Designing a nanobody against a bacterial V-type ATPase F subunit

The target is the F subunit of a bacterial vacuolar H+-transporting two-sector ATPase.

Target sequence: MDFYVIGDEHMVLGFGLVGIPGTIVSSGDQMLDEIKSVIEKNVKIIMVNERIADSVRDKIETMILKMDFPLVIEIPDRNGPLPDRKSLRELLKSSIGFSL

Starting nanobody, numbered sequentially along the chain: QVQLQESGGGLVMTGGSLRLSCAVSGRTISRPSMAWFRQAPGKEREFVSGMSWNGGSTYSADSVKDRFTISRDKTKNTVYLQMNSLKPEDTAVYYCAARVILFVSNYARPSKYAYWGQGTQVTVSS

Folding the sequences together gives this model.
């Protein structure tokens, strides 16, 4: 399943260590623009930094409201980089009930 | 436009039961995560129970976890809250809420939910 990360440098580089591509953004508006771009890539899951997404959450909701994919998941800063993709699958399953 | 409509509230004696329903109408929401919140007079809105977008996980506040059960009927696009062993402290307006964005945590914060119903009153008398 294809993942994409949109967040601050720490988040993007951290998930990059487990092979997940991403874009560093510094504002909610930049995040919105990047989500629009990533949707066209047919990615299944977009992980967004919770702190940055906060200011534009309603706009993100509207953007994806009727779409089956991508799923958009907010990741808090405290969940940092994961050691591998198996750990990512376990986090998603235990936290939001998503089974890969 | 998405609309949520609660029903099933009312007056019940201590120890009684009620089943609240939340129907989604208007534009279709593809993959909603659903939750119930409540607000007593003079208090802040607090989380009661929630369900993940695929129904695989449920979450409840400690004060209700042994008494309230959230469930979903996907064919009717309806979420239920079964409330058993009701206490006067459960008296509140109960709200249904929905969101499409998924969260690793913080499912209990009202600010995470984009769509809200108008609420249904539950009154538990002695």
């Amino acid at each position: 399943m294809d993942f994409y990360v949109i967040g601050d440098e720490h988040m993007v580089l951290g998930f990059g260590l487990v092979g997940i591509p991403g874009t560093i953004v510094s504002s909610g508006d930049q995040m919105l623009d990047e989500i629009k771009s990533v949707i066209e890539k047919n990615v299944k899951i977009i992980m967004v930094n919770e702190r940055i997404a906060d200011s534009v959450r309603d706009k993100i909701e509207t953007m994806i409201l009727k779409m089956d994919f991508p799923l958009v998941i907010e990741i808090p800063d405290r969940n940092g980089p994961l050691p591998d993709r198996k750990s990512l699958r376990e986090l998603l399953k235990s936290s939001i009930g998503f089974s890969l | 436009q998405v609309q949520l409509q609660e029903s099933g509230g009312g007056l019940v004696m201590t120890g009684g039961s009620l089943r609240l329903s939340c129907a989604v109408s208007g534009r279709t929401i593809s993959r909603p995560s659903m939750a119930w919140f409540r607000q007593a007079p003079g208090k802040e809105r607090e989380f009661v129970s929630g369900m993940s977008w695929n129904g695989g996980s449920t979450y409840s506040a400690d004060s209700v976890k042994d008494r309230f059960t959230i469930s979903r009927d996907k064919t009717k696009n309806t979420v239920y809250l079964q409330m058993n062993s009701l206490k006067p402290e459960d008296t509140a307006v109960y709200y249904c809420a929905a969101r499409v964005i998924l969260f690793v945590s913080n499912y209990a914060r009202p600010s995470k939910y984009a769509y809200w119903g108008q609420g249904t009153q539950v009154t538990v008398s002695s």

All structures and binding outcomes here are computed predictions, not measurements.

Under the first replacements, S57N+S111I, the interface is predicted to become far weaker. The binder's S57 in CDR2 only grazes the target's K93 and G97, and S111 in CDR3 just reaches the target's R57. The variant cannot be placed reliably on the target, and such faint contacts do not explain the loss. The starting nanobody remains the working design.

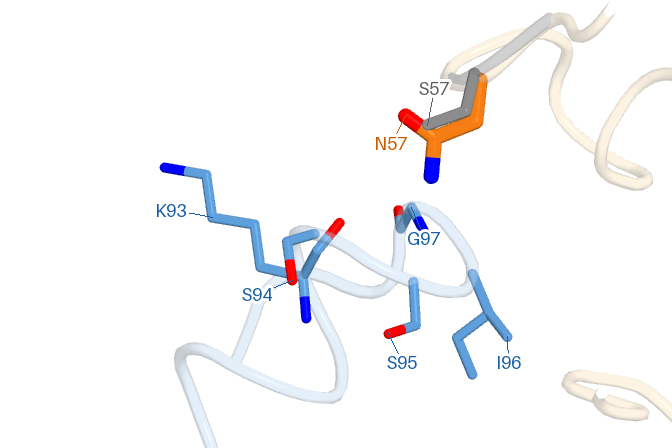
S57N overlaid on the earlier pose near target K93 to G97, with the old side chain gray, the new one orange and target residues blue. Here and below, any dashes link polar atoms that lie close in one sampled model; the discussion ignores those that don't recur across predictions.

After V104S+K112D, the binder is expected to bind far more loosely. In CDR3, V104 rests against target P76 and S95, while K112 forms salt bridges with target E50 and E74. No dependable pose emerges for the variant. Serine offers less nonpolar surface, and aspartate would face negative charges with one of its own, so either could be responsible.

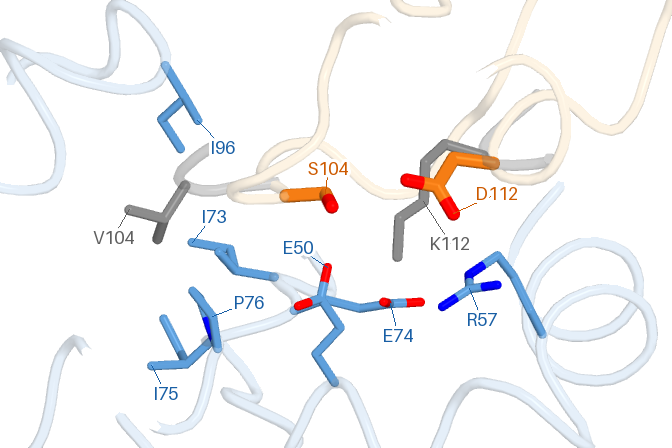
V104S+K112D overlaid on the earlier pose, with target E50, R57, E74 and P76.

As for S105L+N106T, the binder is expected to end up binding about as well as before. In CDR3, position 105 trades a glancing contact with target P76 for one with N79, and threonine loses N106's hydrogen bond to target E50. A new bond from binder Y59 to the backbone of target I96 may compensate. The pair is not kept.

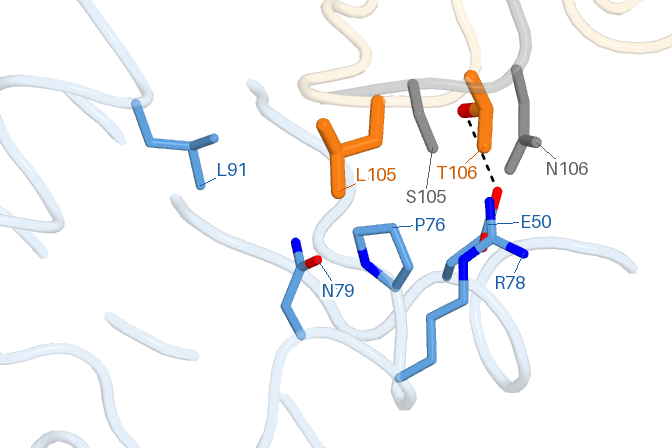
S105L+N106T beside target E50, P76 and N79.

Under I101K+S111A, the modelled interface becomes much weaker. I101 in CDR3 nestles among target R57, I60, E61 and E74, between a helix and a strand, whereas binder S111 is peripheral. The variant's placement is uncertain. Putting a charge where isoleucine packs is a plausible cost, though the trial does not separate the replacements.

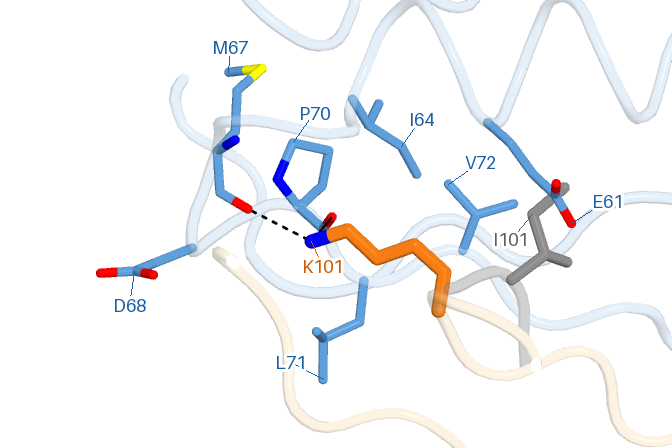
I101K with target E61, I64, L71 and V72 among the residues drawn.

After I29Y+A114E, predicted binding is far looser. I29 in CDR1 leans on target L65, and A114 in CDR3 lies against target E61. There is no trustworthy new pose to inspect, but tyrosine may be too bulky beside the helix, and glutamate would bring a like charge up to the target's E61.

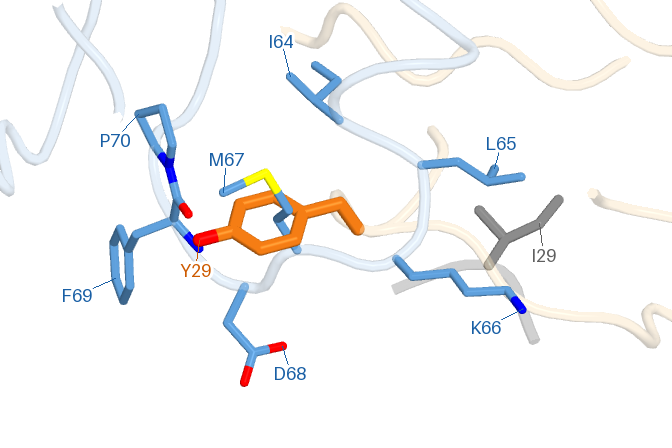
I29Y overlaid on the earlier pose, near target I64, L65 and K66.

As for R99Y+V100W, the binder is predicted to end up binding much worse. In CDR3, R99 only brushes target E61, but V100 hydrogen-bonds to it through the backbone and sits against target I64 and L65. The variant finds no convincing position, perhaps because large rings keep this stretch of backbone from approaching the helix.

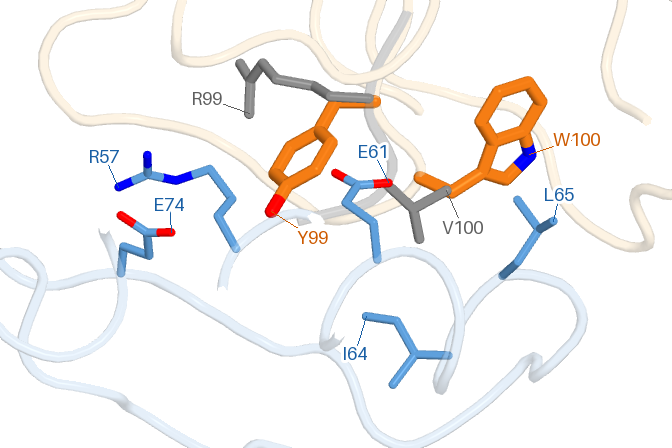
R99Y+V100W overlaid on the earlier pose, with target R57, E61, I64 and L65.

Under S105G+R109E, the interface is predicted to become stronger. The contacts do not show why: in CDR3, position 105 moves from skimming target P76 to skimming S95, position 109 has no lasting contact either way, and binder K112 loses its salt bridge to target E74. Glycine may let the loop bend more comfortably. Both replacements enter the working design.

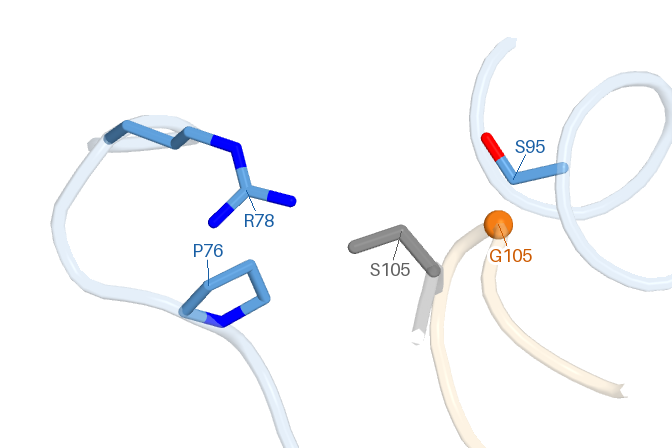
S105G near target P76, R78 and S95.

After S30R+F103L, the binder is predicted to bind more tightly. In CDR1, S30 lies against target K66. Arginine keeps that contact, extends to target M67, forms a salt bridge with D68 and makes a backbone hydrogen bond with L65. In CDR3, leucine still meets target E74 but gives up phenylalanine's contact with R57. A long, positive side chain seems suited to the target's acidic D68, although either replacement could supply the gain. Both are carried forward.

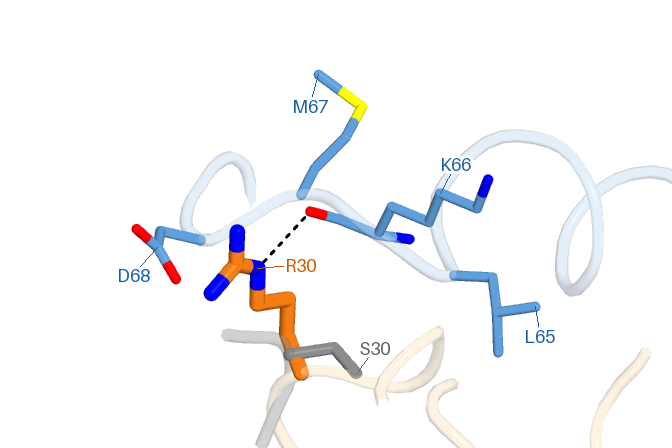
S30R beside target L65, K66, M67 and D68.

As for I101F+V104I, the binder is expected to end up binding far worse. I101 fits against target I60, E61 and E74, and V104 against target P76, N79, L91 and S95. Both replacements stay hydrophobic but add bulk, and the variant has no reliable pose. At least one of these CDR3 sites may have little room to spare.

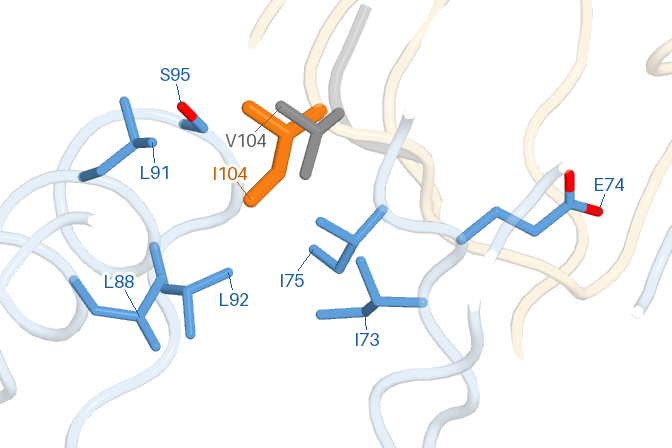
V104I with target I73, I75, L91 and S95.

Under R99Y+L103Y, the computed interface becomes far weaker. Y99 makes no lasting contact, and Y103 lies against target E74 as leucine does. Between them, binder V100 and I101 lose their backbone hydrogen bonds to target E61. Losing that hold on the helix may outweigh the backbone bond that binder V104 gains with target E74.

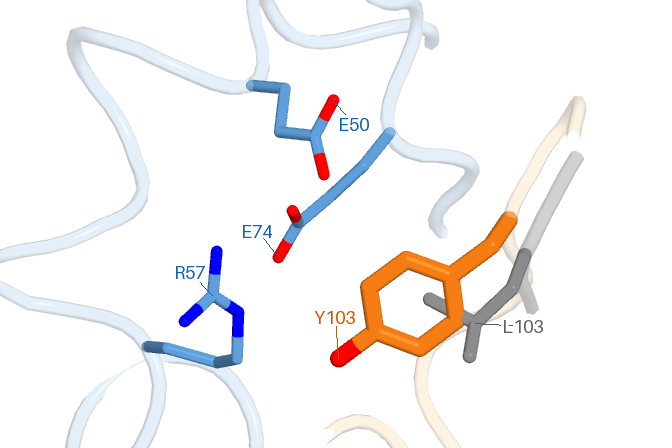
L103Y near target E50, R57 and E74.

After R30L+Y59D, the binder is expected to bind much more loosely. Leucine touches target D68 but cannot form arginine's salt bridge, and the backbone bond to target L65 disappears. In CDR2, the short aspartate loses Y59's hydrogen bond to the backbone of target S95. Binder V104 also comes away from target P76, N79 and S95, so the damage appears to span separate patches.

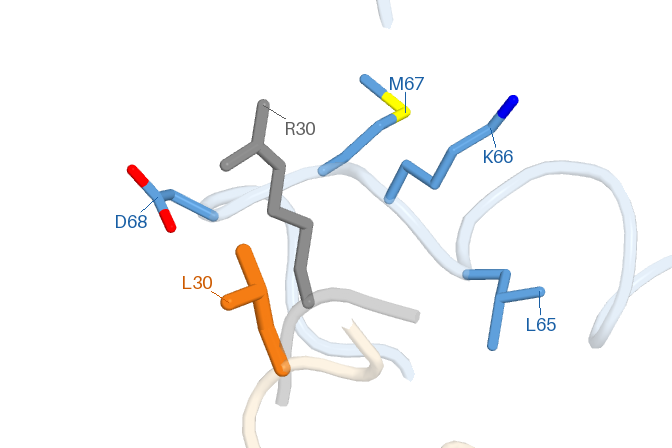
R30L beside target L65 through D68.

As for R30H+L103V, predicted binding ends up worse. Histidine hydrogen-bonds to target D68 in place of the salt bridge and lacks arginine's contacts with target L65 through M67. Valine scarcely reaches target E74, where leucine sits firmly. Both side chains are shorter, so lost reach is a reasonable explanation.

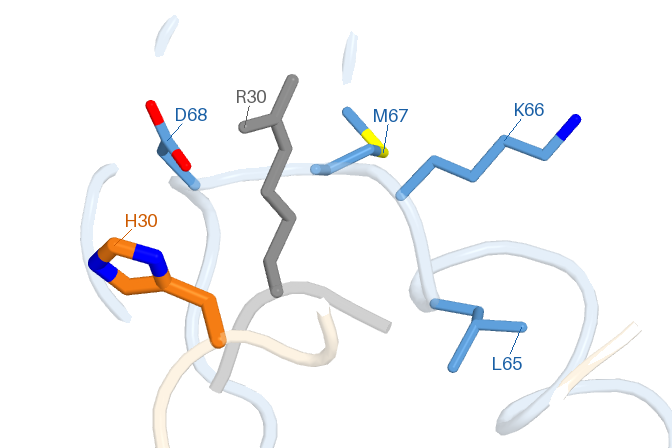
R30H with target L65, K66, M67 and D68.

Under T28P+P32L, the interface is expected to become weaker. Proline removes T28's contact with target K66, while position 32 stays off the target. Elsewhere in CDR1, R27 gains a hydrogen bond to the backbone of target L65, but I29 and R30 lose their hold on that residue. Proline restricts the backbone, so moving it probably reshapes the loop.

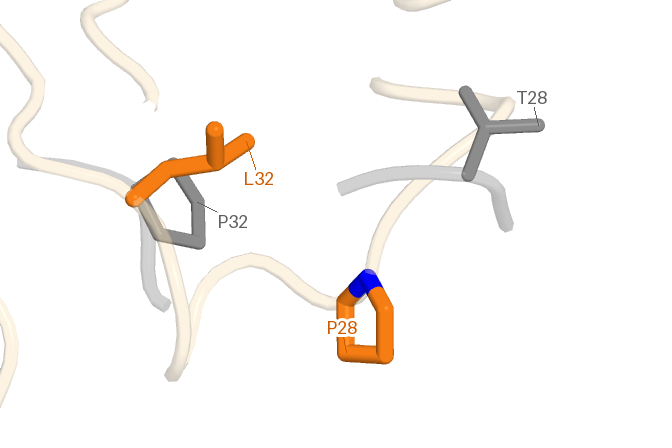
T28P+P32L with the old binder overlaid on the new pose and no target residue near enough to draw.

After R30Y+I101V, the binder is predicted to bind far more loosely. Tyrosine rests on target D68 without a salt bridge and gives up arginine's contacts with target L65, K66 and M67. Valine keeps the contacts of I101 and also touches target V72, while binder K112 loses a salt bridge to target E74. The contacts point more toward the lost charge and reach in CDR1 than toward the smaller side chain in CDR3, though both may contribute.

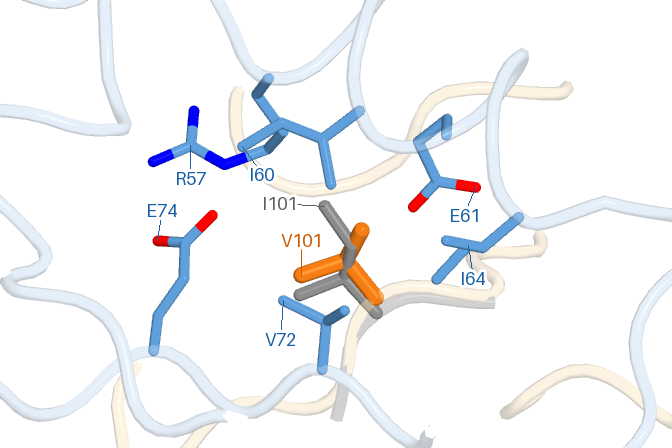
I101V among target R57, I60, E61, I64, V72 and E74.

As for P32L+R99S, the binder is predicted to end up binding better. L32 again makes no steady contact, but the small S99 in CDR3 hydrogen-bonds to target E61, which arginine only brushes. The pose shifts: binder I29 and R30 give up contacts with target L65, while binder R27 bonds to the backbone of target I64, L65 and M67. P32L fares worse when paired with T28P, so its partner seems to matter, though neither replacement here is tested alone. Both join the working design.

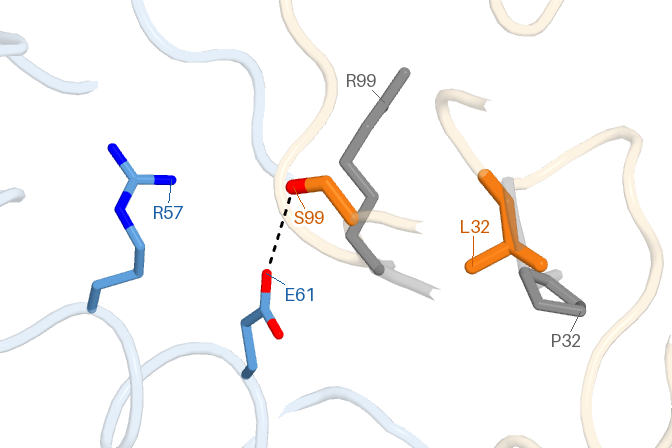
P32L+R99S, with target R57 and E61 drawn.

Under L102E+Y115E, the modelled interface becomes far weaker. L102 in CDR3 pairs its backbone with target V72 and E74 and lays its side chain on target L71 and I73. Glutamate keeps the backbone bonds but leaves L71, lying against target I73 and S95. Binder position 115 loses its faint contacts with target E61 and L65, and binder R27 lets go of target I64 and M67. A charge probably sits poorly on the strand's hydrophobic face.

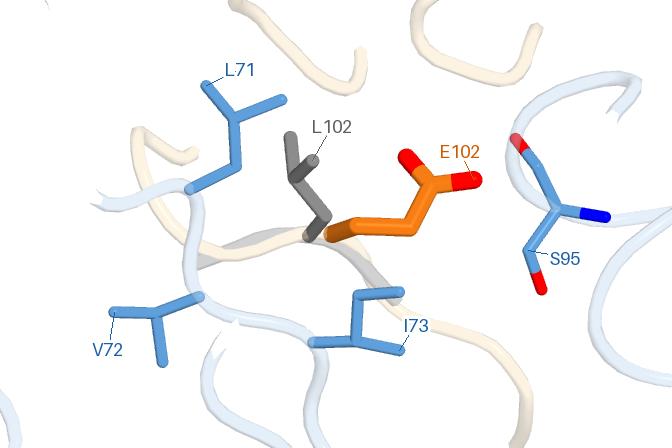
L102E beside target L71, V72, I73 and S95.

After L102D+L103F, the binder is expected to bind more loosely. Aspartate also preserves the backbone pairing, but its short, charged side chain covers neither target L71 nor I73. Phenylalanine, the starting residue at binder position 103, settles against target E74, which leucine now only grazes. Binder V104 gains contacts with target E74 and P76, while binder R31 loses its salt bridge to target D68. The gains in CDR3 may partly offset the loss of hydrophobic packing.

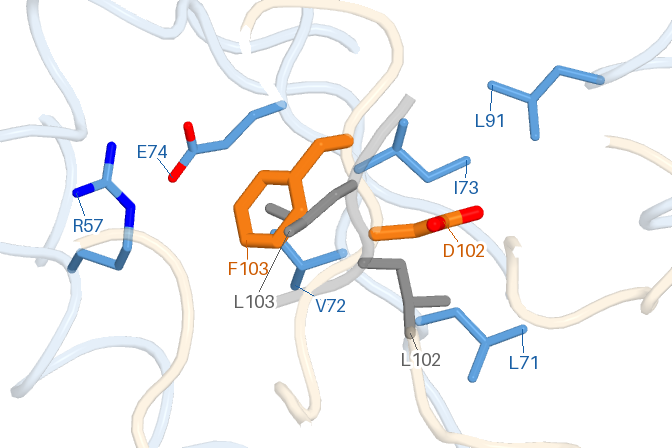
L102D+L103F with target R57, L71 through E74, and L91.

As for N54S+L102N, computed binding ends up much worse. In CDR2, N54 leans on target S95, whereas serine hydrogen-bonds to the backbone of target S94 and S95 and touches I96. Asparagine at binder position 102 keeps the backbone pairing and target I73, but trades target L71 for I96. Binder R27 and R31 again lose bonds. Since asparagine is neutral, the trouble at position 102 may be polarity in general and not charge alone.

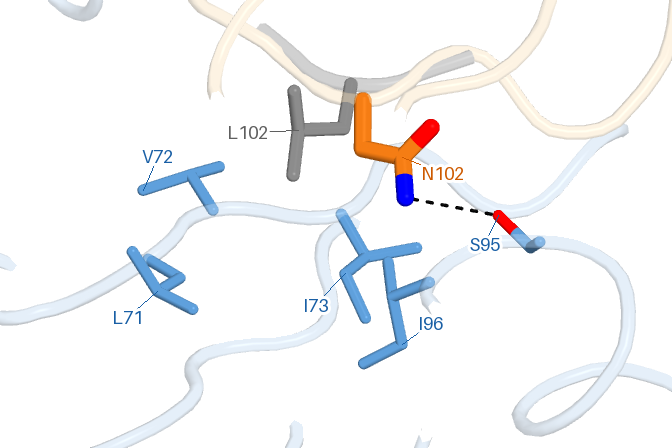
L102N near target L71, V72, I73, S95 and I96.

Under R31D+N54T, the interface is predicted to become weaker. R31 in CDR1 lies against target D68 and L71 and forms a salt bridge with the former. Aspartate keeps only the L71 contact, as might be expected when two acidic side chains repel. In CDR2, threonine moves position 54's contact from target S95 to S94. Binder V100 and I101 also lose their backbone bonds to target E61, which may add to the cost.

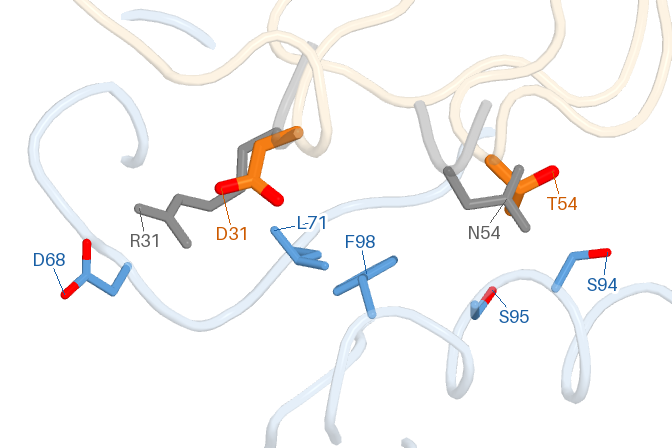
R31D+N54T with target D68, L71, S94, S95 and F98.

The best design overall carries S30R+P32L+R99S+F103L+S105G+R109E and is predicted to bind far better than the starting nanobody, with a confidently modelled interface.

Final sequence: QVQLQESGGGLVMTGGSLRLSCAVSGRTIRRLSMAWFRQAPGKEREFVSGMSWNGGSTYSADSVKDRFTISRDKTKNTVYLQMNSLKPEDTAVYYCAASVILLVGNYAEPSKYAYWGQGTQVTVSS

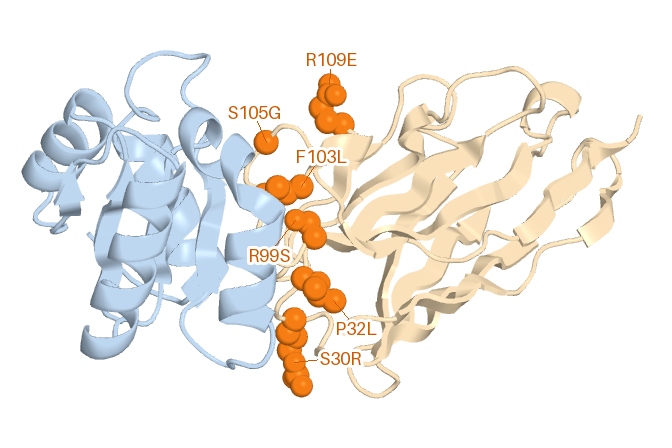
The whole final complex, with the target pale blue, the binder pale orange and the side chains that differ from the start as orange spheres.

The predictions favor a binder whose CDR3 lies between the target's helix around E61 and its strand from L71 to E74. Binder V100 and I101 offer their backbone to target E61 and pack moderately sized hydrophobic side chains beside it, with a small hydrogen-bonding serine at position 99. Binder L102 pairs with the strand and covers target L71 and I73, a job that appears to need a nonpolar side chain. Leucine at 103, glycine at 105 and glutamate at 109 come with favored designs, though their separate contributions are unknown.

Around that core, the predictions favor positive and polar side chains facing the target's acidic residues and exposed backbone. Binder K112 bridges to target E50, D54 and E74, and binder N106 hydrogen-bonds to target E50. In CDR1, an arginine meets target D68 (R30 before the pose shifts, R31 after), and R27 holds the backbone at the end of the helix. In CDR2, W53 and N54 rest on target S95.

The predictions disfavor designs with large rings at binder positions 99 to 101, a charge at 101, polar or acidic residues at 102, acidic residues at 31, 112 or 114, or loss of the arginine that meets target D68. Every trial changes two residues, so these preferences are inferences from pairs of replacements and their modelled contacts.